# Shaping a minibinder against a Psittacicella HxlR-type protein

The target is an HTH hxlR-type domain-containing protein from Psittacicella, or possibly one domain of it: MSKLNSVLEKLPHCPIALTVSVIASRWKLLIIRDLLVSTKRNSELLASLDGVSQKVLTSTLKEMVKQGLVTRKVYPEVPPRVEYSLTPLGFSLVPVLVALKNWGEHFQETMGLESPEADINDIYMGKIYQQLQERGIDSCQNFDQVLNTQYNKLFADLKAQDLEKVFDNPNT

The starting design is a 76-residue minibinder: SKIERALRLTKRAKDAEEMKYVLYAAEFFFEQEGNMEVRNEIYEYRKAAEAEKGLSDEEKLKKNKEFLRKVLEREQ

A model of the two together, with the target as the first chain:
């Protein structure tokens, strides 16, 4: 009770700043984007994230696991196979990703930029939409209502977890 | 336009798996536009097609392409 209240009192009052404290990384949202489709190994994420170094990817994934955004699972093979997947908290960021995509598309259209990946991005949205439907996550009606439902469910689940890990903010 | 992109994706889909994702993408598009009538039409078709047995992947691809092409051309 008092430990939770102490953590809550330290959080940014601005809702945008609060969200930034969770996802403030060049790579975290792109990793979430990739994991929305399927479980991935480190090498698959490295190949899909243009410009990320192995060191930065590994440290970012470790941070996201600590935050409760991503689950790391080791399969007992020789050599061991390690896979990453999203937690329910990680999946709750889908409306944020959709908003970023929409803003980026409008910017490209307004500036007259070609979007050579438009077809690939549309297919990718189809894959994401399938995953949402299979999990019973309704993306289709009211984003505010979807967000409220996801956050109410998330906070109920997080009583069993350390809230500090969700809002691990390295900013000083 | 997004309908023209969806028509291009429908034409270019190379196998039944890719066409499945094109159907999902079309559902998402009409849902985001608020056109729930067309979204539900695609949804019901997809659920029926997923339950259908005895079709080869080539037959599924052809059938799904024809369905979505007709819907998209109607809505254009």
């Amino acid at each position: 009770m008092s430990k939770l209240n102490s953590v809550l009192e330290k959080l940014p009052h601005c809702p945008i700043a609060l969200t930034v404290s969770v996802i403030a990384s060049r790579w975290k949202l792109l990793i979430i984007r990739d994991l929305l489709v399927s479980t991935k190994r480190n090498s698959e994420l490295l190949a899909s994230l243009d410009g990320v170094s192995q060191k930065v990817l590994t440290s970012t994934l470790k941070e996201m696991v600590k935050q409760g955004l991503v689950t790391r699972k080791v399969y007992p093979e020789v050599p061991p196979r390690v896979e990453y997947s999203l937690t329910p908290l990680g999946f709750s960021l889908v409306p944020v990703l959709v908003a970023l995509k929409n803003w980026g598309e409008h910017f490209q259209e307004t500036m007259g930029l070609e979007s050579p990946e438009a077809d690939i991005n549309d297919i990718y949205m189809g894959k994401i939409y399938q995953q949402l439907q299979e999990r019973g996550i309704d993306s289709c009606q009211n984003f505010d209502q979807v967000l409220n439902t996801q956050y109410n469910k998330l906070f109920a689940d997080l009583k069993a977890q350390d809230l500090e890990k969700v809002f691990d903010n390295p900013n000083t | 336009s997004k309908i023209e992109r969806a028509l291009r994706l429908t034409k270019r889909a190379k196998d039944a798996e890719e066409m499945k994702y094109v159907l999902y993408a079309a559902e998402f598009f009409f849902e985001q536009e608020g056109n729930m009538e067309v979204r539900n039409e695609i949804y019901e078709y997809r659920k029926a097609a997923e339950a259908e047995k005895g079709l080869s992947d080539e037959e599924k691809l052809k059938k799904n392409k024809e369905f979505l092409r007709k819907v998209l051309e109607r809505e254009q």

The site is a mostly helical surface of the target, with an adjoining loop that includes D138 to Q141. Binder helix 1 faces the target's acidic E105, D119 and D122. Helix 2 lies across the target's I123 to Q130 and reaches the loop, while helix 3 approaches the target's Y129 and Q133.

All structures and effects described here are computed predictions, not measurements. Each mutant carries one replacement and is compared with the running best, which at first is the starting design.

## Helices 1 and 2 on the target's helical face

Does Y24S, in binder helix 2, leave predicted binding better or worse than that of the running best?

Result: Worse, so Y24 stays. The tyrosine lies against the target's G126, Y129 and Q130. Serine still touches G126 and Q130 and forms a hydrogen bond to Q130, but it loses Y129. Binder Y21 also gains contact with Q130. These gains apparently cannot make up for a broad ring covering the surface that glycine leaves open.

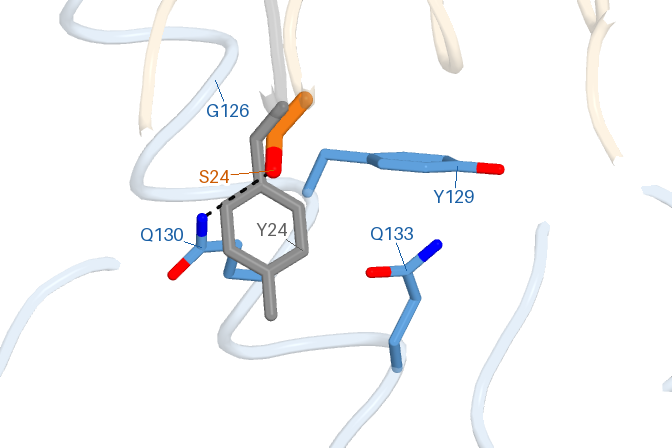
Y24S beside target G126, Y129, Q130 and Q133, with the old side chain gray, the new one orange and the target's residues blue. Here and below, any dashes link polar atoms that lie close in one sampled model; a bond that most other predictions lack is treated as absent in the text.

Would the Q32W mutant, also in helix 2, be a stronger or a weaker candidate for binding?

Result: Neither; it is predicted to be equivalent, and Q32 is kept. Glutamine only grazes the target's V98 and F143. Tryptophan settles against P95, V98 and C140, and binder Y21 picks up the target's I123. There is room for a large ring, but the added nonpolar contact brings no clear benefit.

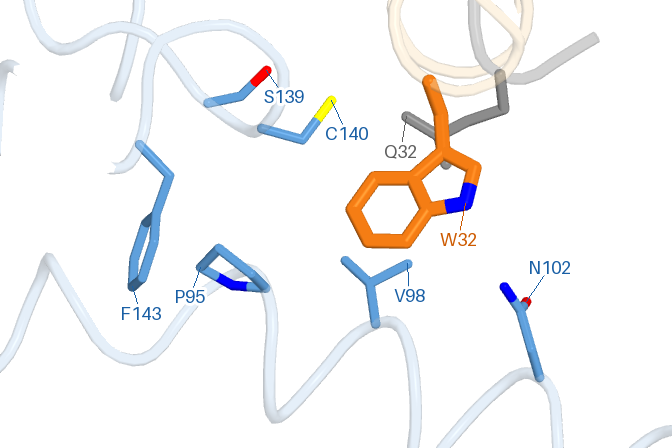
Q32W with target P95, V98, N102, S139, C140 and F143.

Does L9M, in helix 1, enhance predicted binding?

Result: No, it reduces it, and the replacement is dropped. Leucine rests against the target's D119, D122 and I123. With methionine the binder cannot be placed reliably, so there are no new contacts to compare. A longer nonpolar chain may be a poor fit for this largely acidic spot.

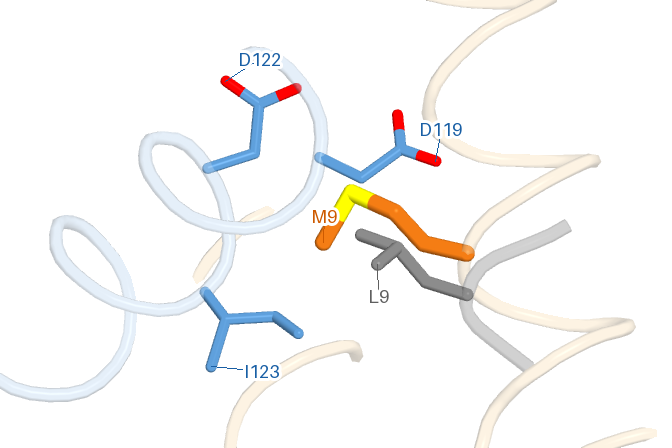
L9M with target D119, D122 and I123.

Is predicted binding better or worse with K2Y, at the start of helix 1?

Result: Neither; it looks about equal, so K2 remains. Lysine only brushes the target's E105, whereas tyrosine leans on D122. Farther off, binder Q32 gains a hydrogen bond to the target's S139, and binder E31 loses one to the backbone of C140. The lysine's charge seems to matter little here.

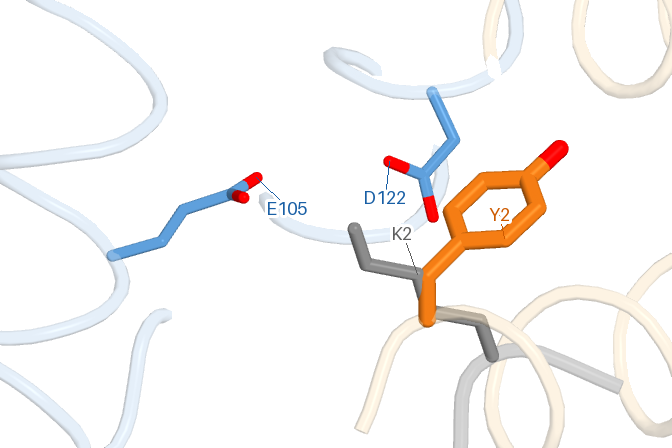
K2Y with target E105 and D122.

Would A25Q, in helix 2, make a stronger or a weaker candidate?

Result: Weaker, the prediction suggests, and A25 is retained. Alanine makes only faint contact with the target's D122 and G126. The glutamine mutant yields no dependable model of the complex. One plausible reading is that the helices pass too closely here to admit a long side chain.

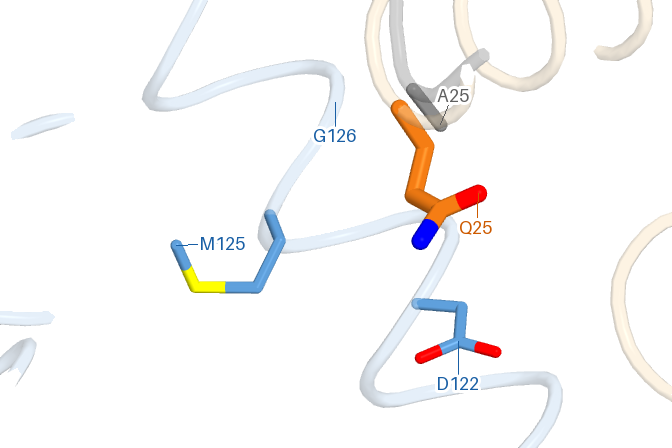
A25Q with target D122, M125 and G126.

## Around the target's Q133 and the adjoining loop

Does Y43K, in helix 3, enhance modelled binding?

Result: Yes, and this mutant becomes the running best. Tyrosine hardly reaches the target's Q133, while lysine forms a hydrogen bond to it. At the same time, binder E27 and R46 lose their hydrogen bonds to Q133, so the glutamine changes partners. A flexible side chain with a charged tip may serve it better, though this exchange alone does not fully explain the gain.

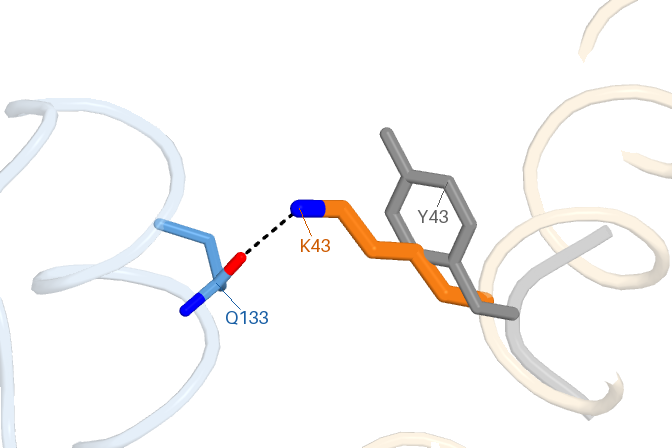
Y43K with target Q133.

Does E31F, in helix 2, leave predicted binding better or worse than that of the running best?

Result: Far worse, so E31 stays. In the running best, the glutamate lies against the target's Y129 and forms hydrogen bonds to Y129 and S139. Phenylalanine cannot make these bonds and sits against D138 and S139 instead. Binder E27 takes up a hydrogen bond to Y129, while binder E18 loses touch with the target's I123. The likely cost is that a nonpolar ring now occupies a place suited to a hydrogen bond acceptor.

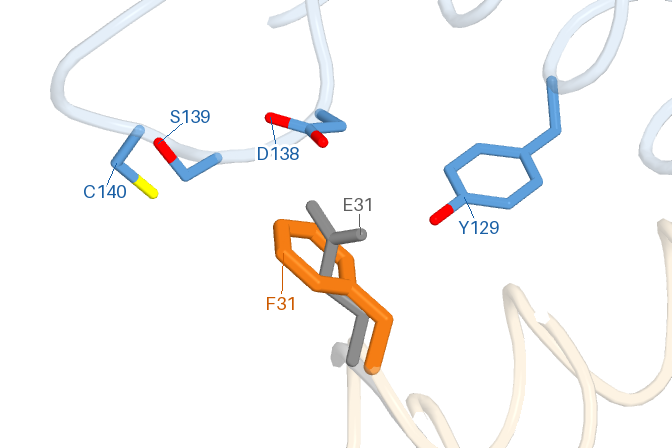
E31F with target Y129, D138, S139 and C140.

Would E31W be a stronger or a weaker candidate?

Result: Much weaker, by prediction, and it is set aside. Tryptophan rests against the target's C140 but gives up the glutamate's links to Y129 and S139. Its ring nitrogen can donate a hydrogen bond, yet cannot stand in for a carboxylate as an acceptor. Both aromatic mutants suggest that bulk is no substitute for those polar contacts.

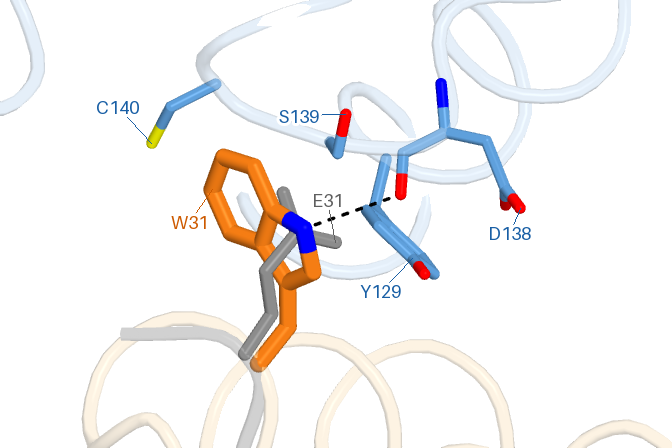
E31W with target Y129, D138, S139 and C140.

## Helix 1 and the acidic patch

Does L9N enhance predicted binding?

Result: Yes, and it joins Y43K in the running best. Leucine offers only nonpolar contact to the target's D119, D122 and I123. Asparagine lets go of D122, stays against D119 and I123, and adds a hydrogen bond to the backbone of D119. Nearby, binder K2 gains a salt bridge with the target's E105, and binder R5 comes to rest on A118. Taken with L9M, this suggests that a compact polar side chain suits the spot better than a greasy one.

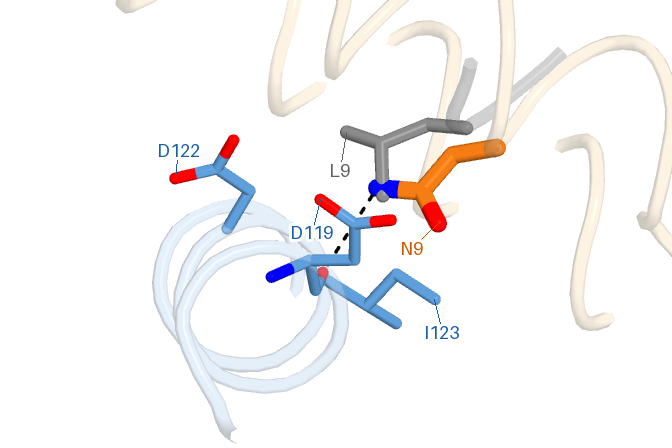
L9N with target D119, D122 and I123.

Is modelled binding better or worse with K2R?

Result: Neither; it looks about equal, and K2 is kept. Lysine now pairs with the target's E105, while arginine pairs with D122 instead. Both sit near the like charge of the target's K101. Trading one salt bridge for another seems to change little, and the tyrosine mutant also points to a tolerant position.

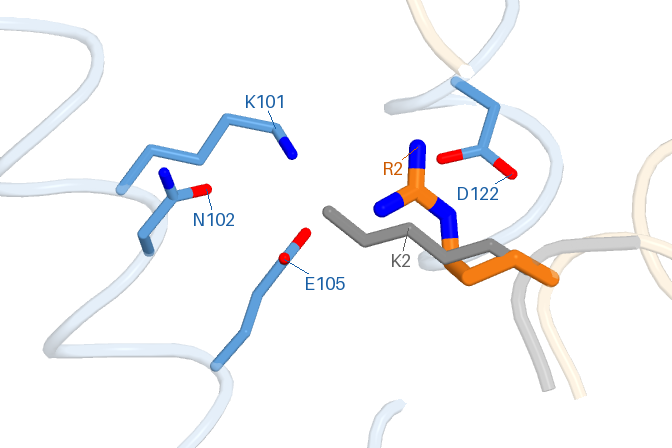
K2R with target K101, N102, E105 and D122.

## Along helix 2

Would E31D make a stronger or a weaker candidate?

Result: Stronger, according to the prediction, and it is carried forward with Y43K and L9N. Aspartate keeps the glutamate's hydrogen bonds to the target's Y129 and S139, and its contact with Y129. It also nestles against S139 and adds a hydrogen bond to Q141 that involves the backbone.

Other binder residues shift too. V22 meets the target's I123, F28 trades V98 for C140, and R39 gains a hydrogen bond to the backbone of D138. The shorter side chain probably lets the binder sit closer to the loop while preserving the acceptor that the aromatic rings lack.

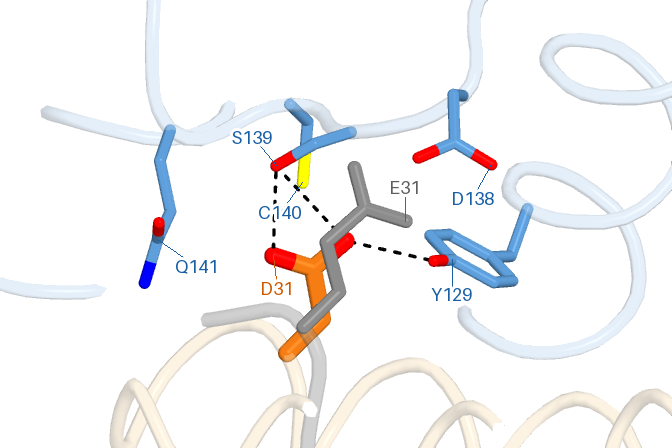
E31D with target Y129, D138, S139, C140 and Q141.

Does A25S enhance predicted binding?

Result: No, it is essentially unaltered, so A25 remains. Alanine and serine both skim the target's D122, I123 and G126, and the hydroxyl finds no hydrogen bond partner on the target. That serine is tolerated where glutamine is not fits the idea of a size limit.

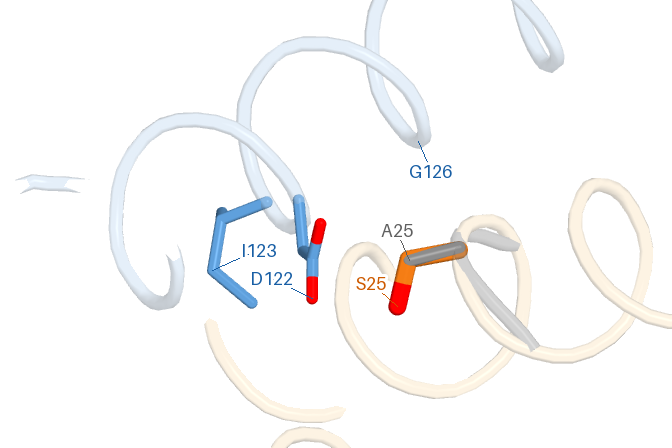
A25S with target D122, I123 and G126.

Does Y24I leave predicted binding better or worse than that of the running best?

Result: Worse, and Y24 again stays. Isoleucine touches the same target residues as tyrosine: G126, Y129 and Q130. Binder Y21 gains contact and a hydrogen bond with Q130, and binder F28 regains the target's V98, but binder K43 loses its hydrogen bond to Q133. The contacts do not settle the cause. Since serine also fares worse, the flat ring may simply fit this surface better than a small or branched side chain.

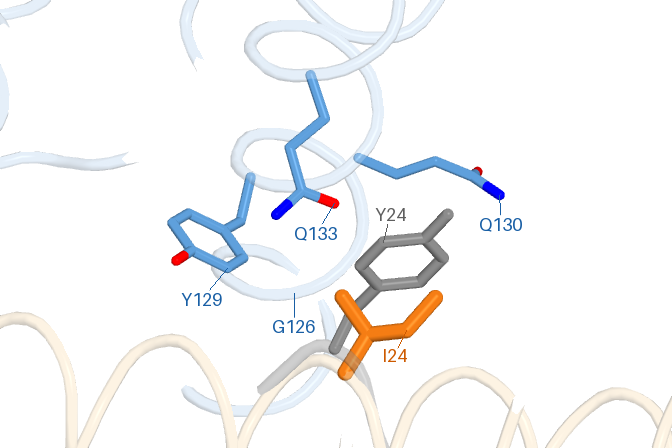
Y24I with target G126, Y129, Q130 and Q133.

Would Y21L be a stronger or a weaker candidate?

Result: Weaker, the prediction indicates, so Y21 is retained. Tyrosine lies along the target's K127. Leucine keeps that contact and adds I123, so the contacts alone do not account for the drop. An aromatic ring may be the better partner for lysine's long chain and positive charge.

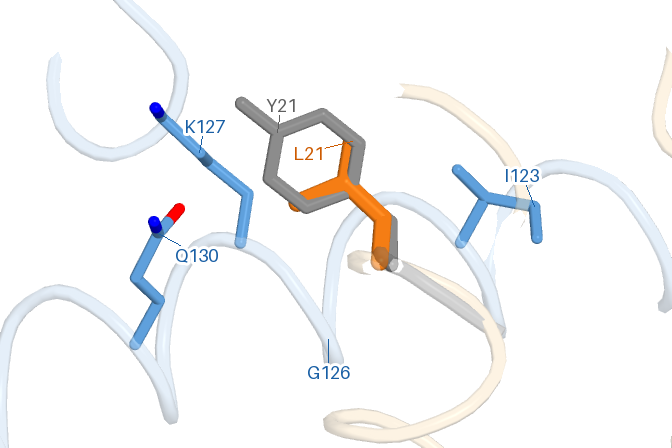
Y21L with target I123, G126, K127 and Q130.

Does K20Q enhance computed binding?

Result: No, it is about the same, and K20 is kept. Lysine only grazes the target's Q130, and glutamine makes no consistent contact with the target. Binder V22 also slips off the target's I123, at no evident cost. Position 20 appears to lie at the margin of the interface.

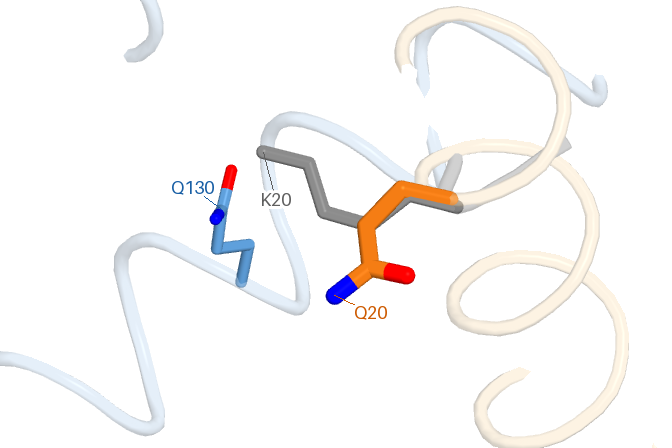
K20Q with target Q130.

## The whole interface

The best design overall carries L9N, E31D and Y43K. It is predicted to bind far better than the starting design, and its interface is modelled with confidence.

Its sequence is: SKIERALRNTKRAKDAEEMKYVLYAAEFFFDQEGNMEVRNEIKEYRKAAEAEKGLSDEEKLKKNKEFLRKVLEREQ

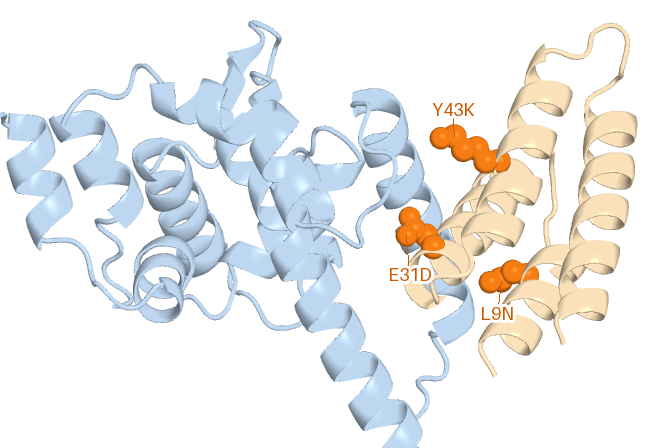
The whole final complex, with the target pale blue, the binder pale orange and the side chains that differ from the start as orange spheres.

At the target's acidic patch, the predictions favor a compact polar residue at binder position 9, where asparagine reaches the backbone of D119. Around it, binder R5 forms a salt bridge with D122, and binder R8 and R12 pair with D119, although these arginines are not tested by replacement.

In the middle of the site, they favor tyrosine at binder positions 21 and 24, covering the target's K127 and its G126, Y129 and Q130, respectively. Position 25 appears to need a small side chain, such as alanine or serine. Binder F28, also untested, rests on the target's M125, Y129 and C140.

Near the loop, they favor a short carboxylate at position 31 to link the target's Y129 and S139. Lysine is preferred to tyrosine at position 43, where in the final model it engages the target's Q133 and D138. Binder R39 supports this region through the target's Y129 and D138.

Positions 2, 20 and 32 tolerate the replacements tried without clear gain. The predictions argue against methionine at 9, glutamine at 25, giving up the ring at 21 or 24 and, most strongly, a bulky aromatic residue at 31.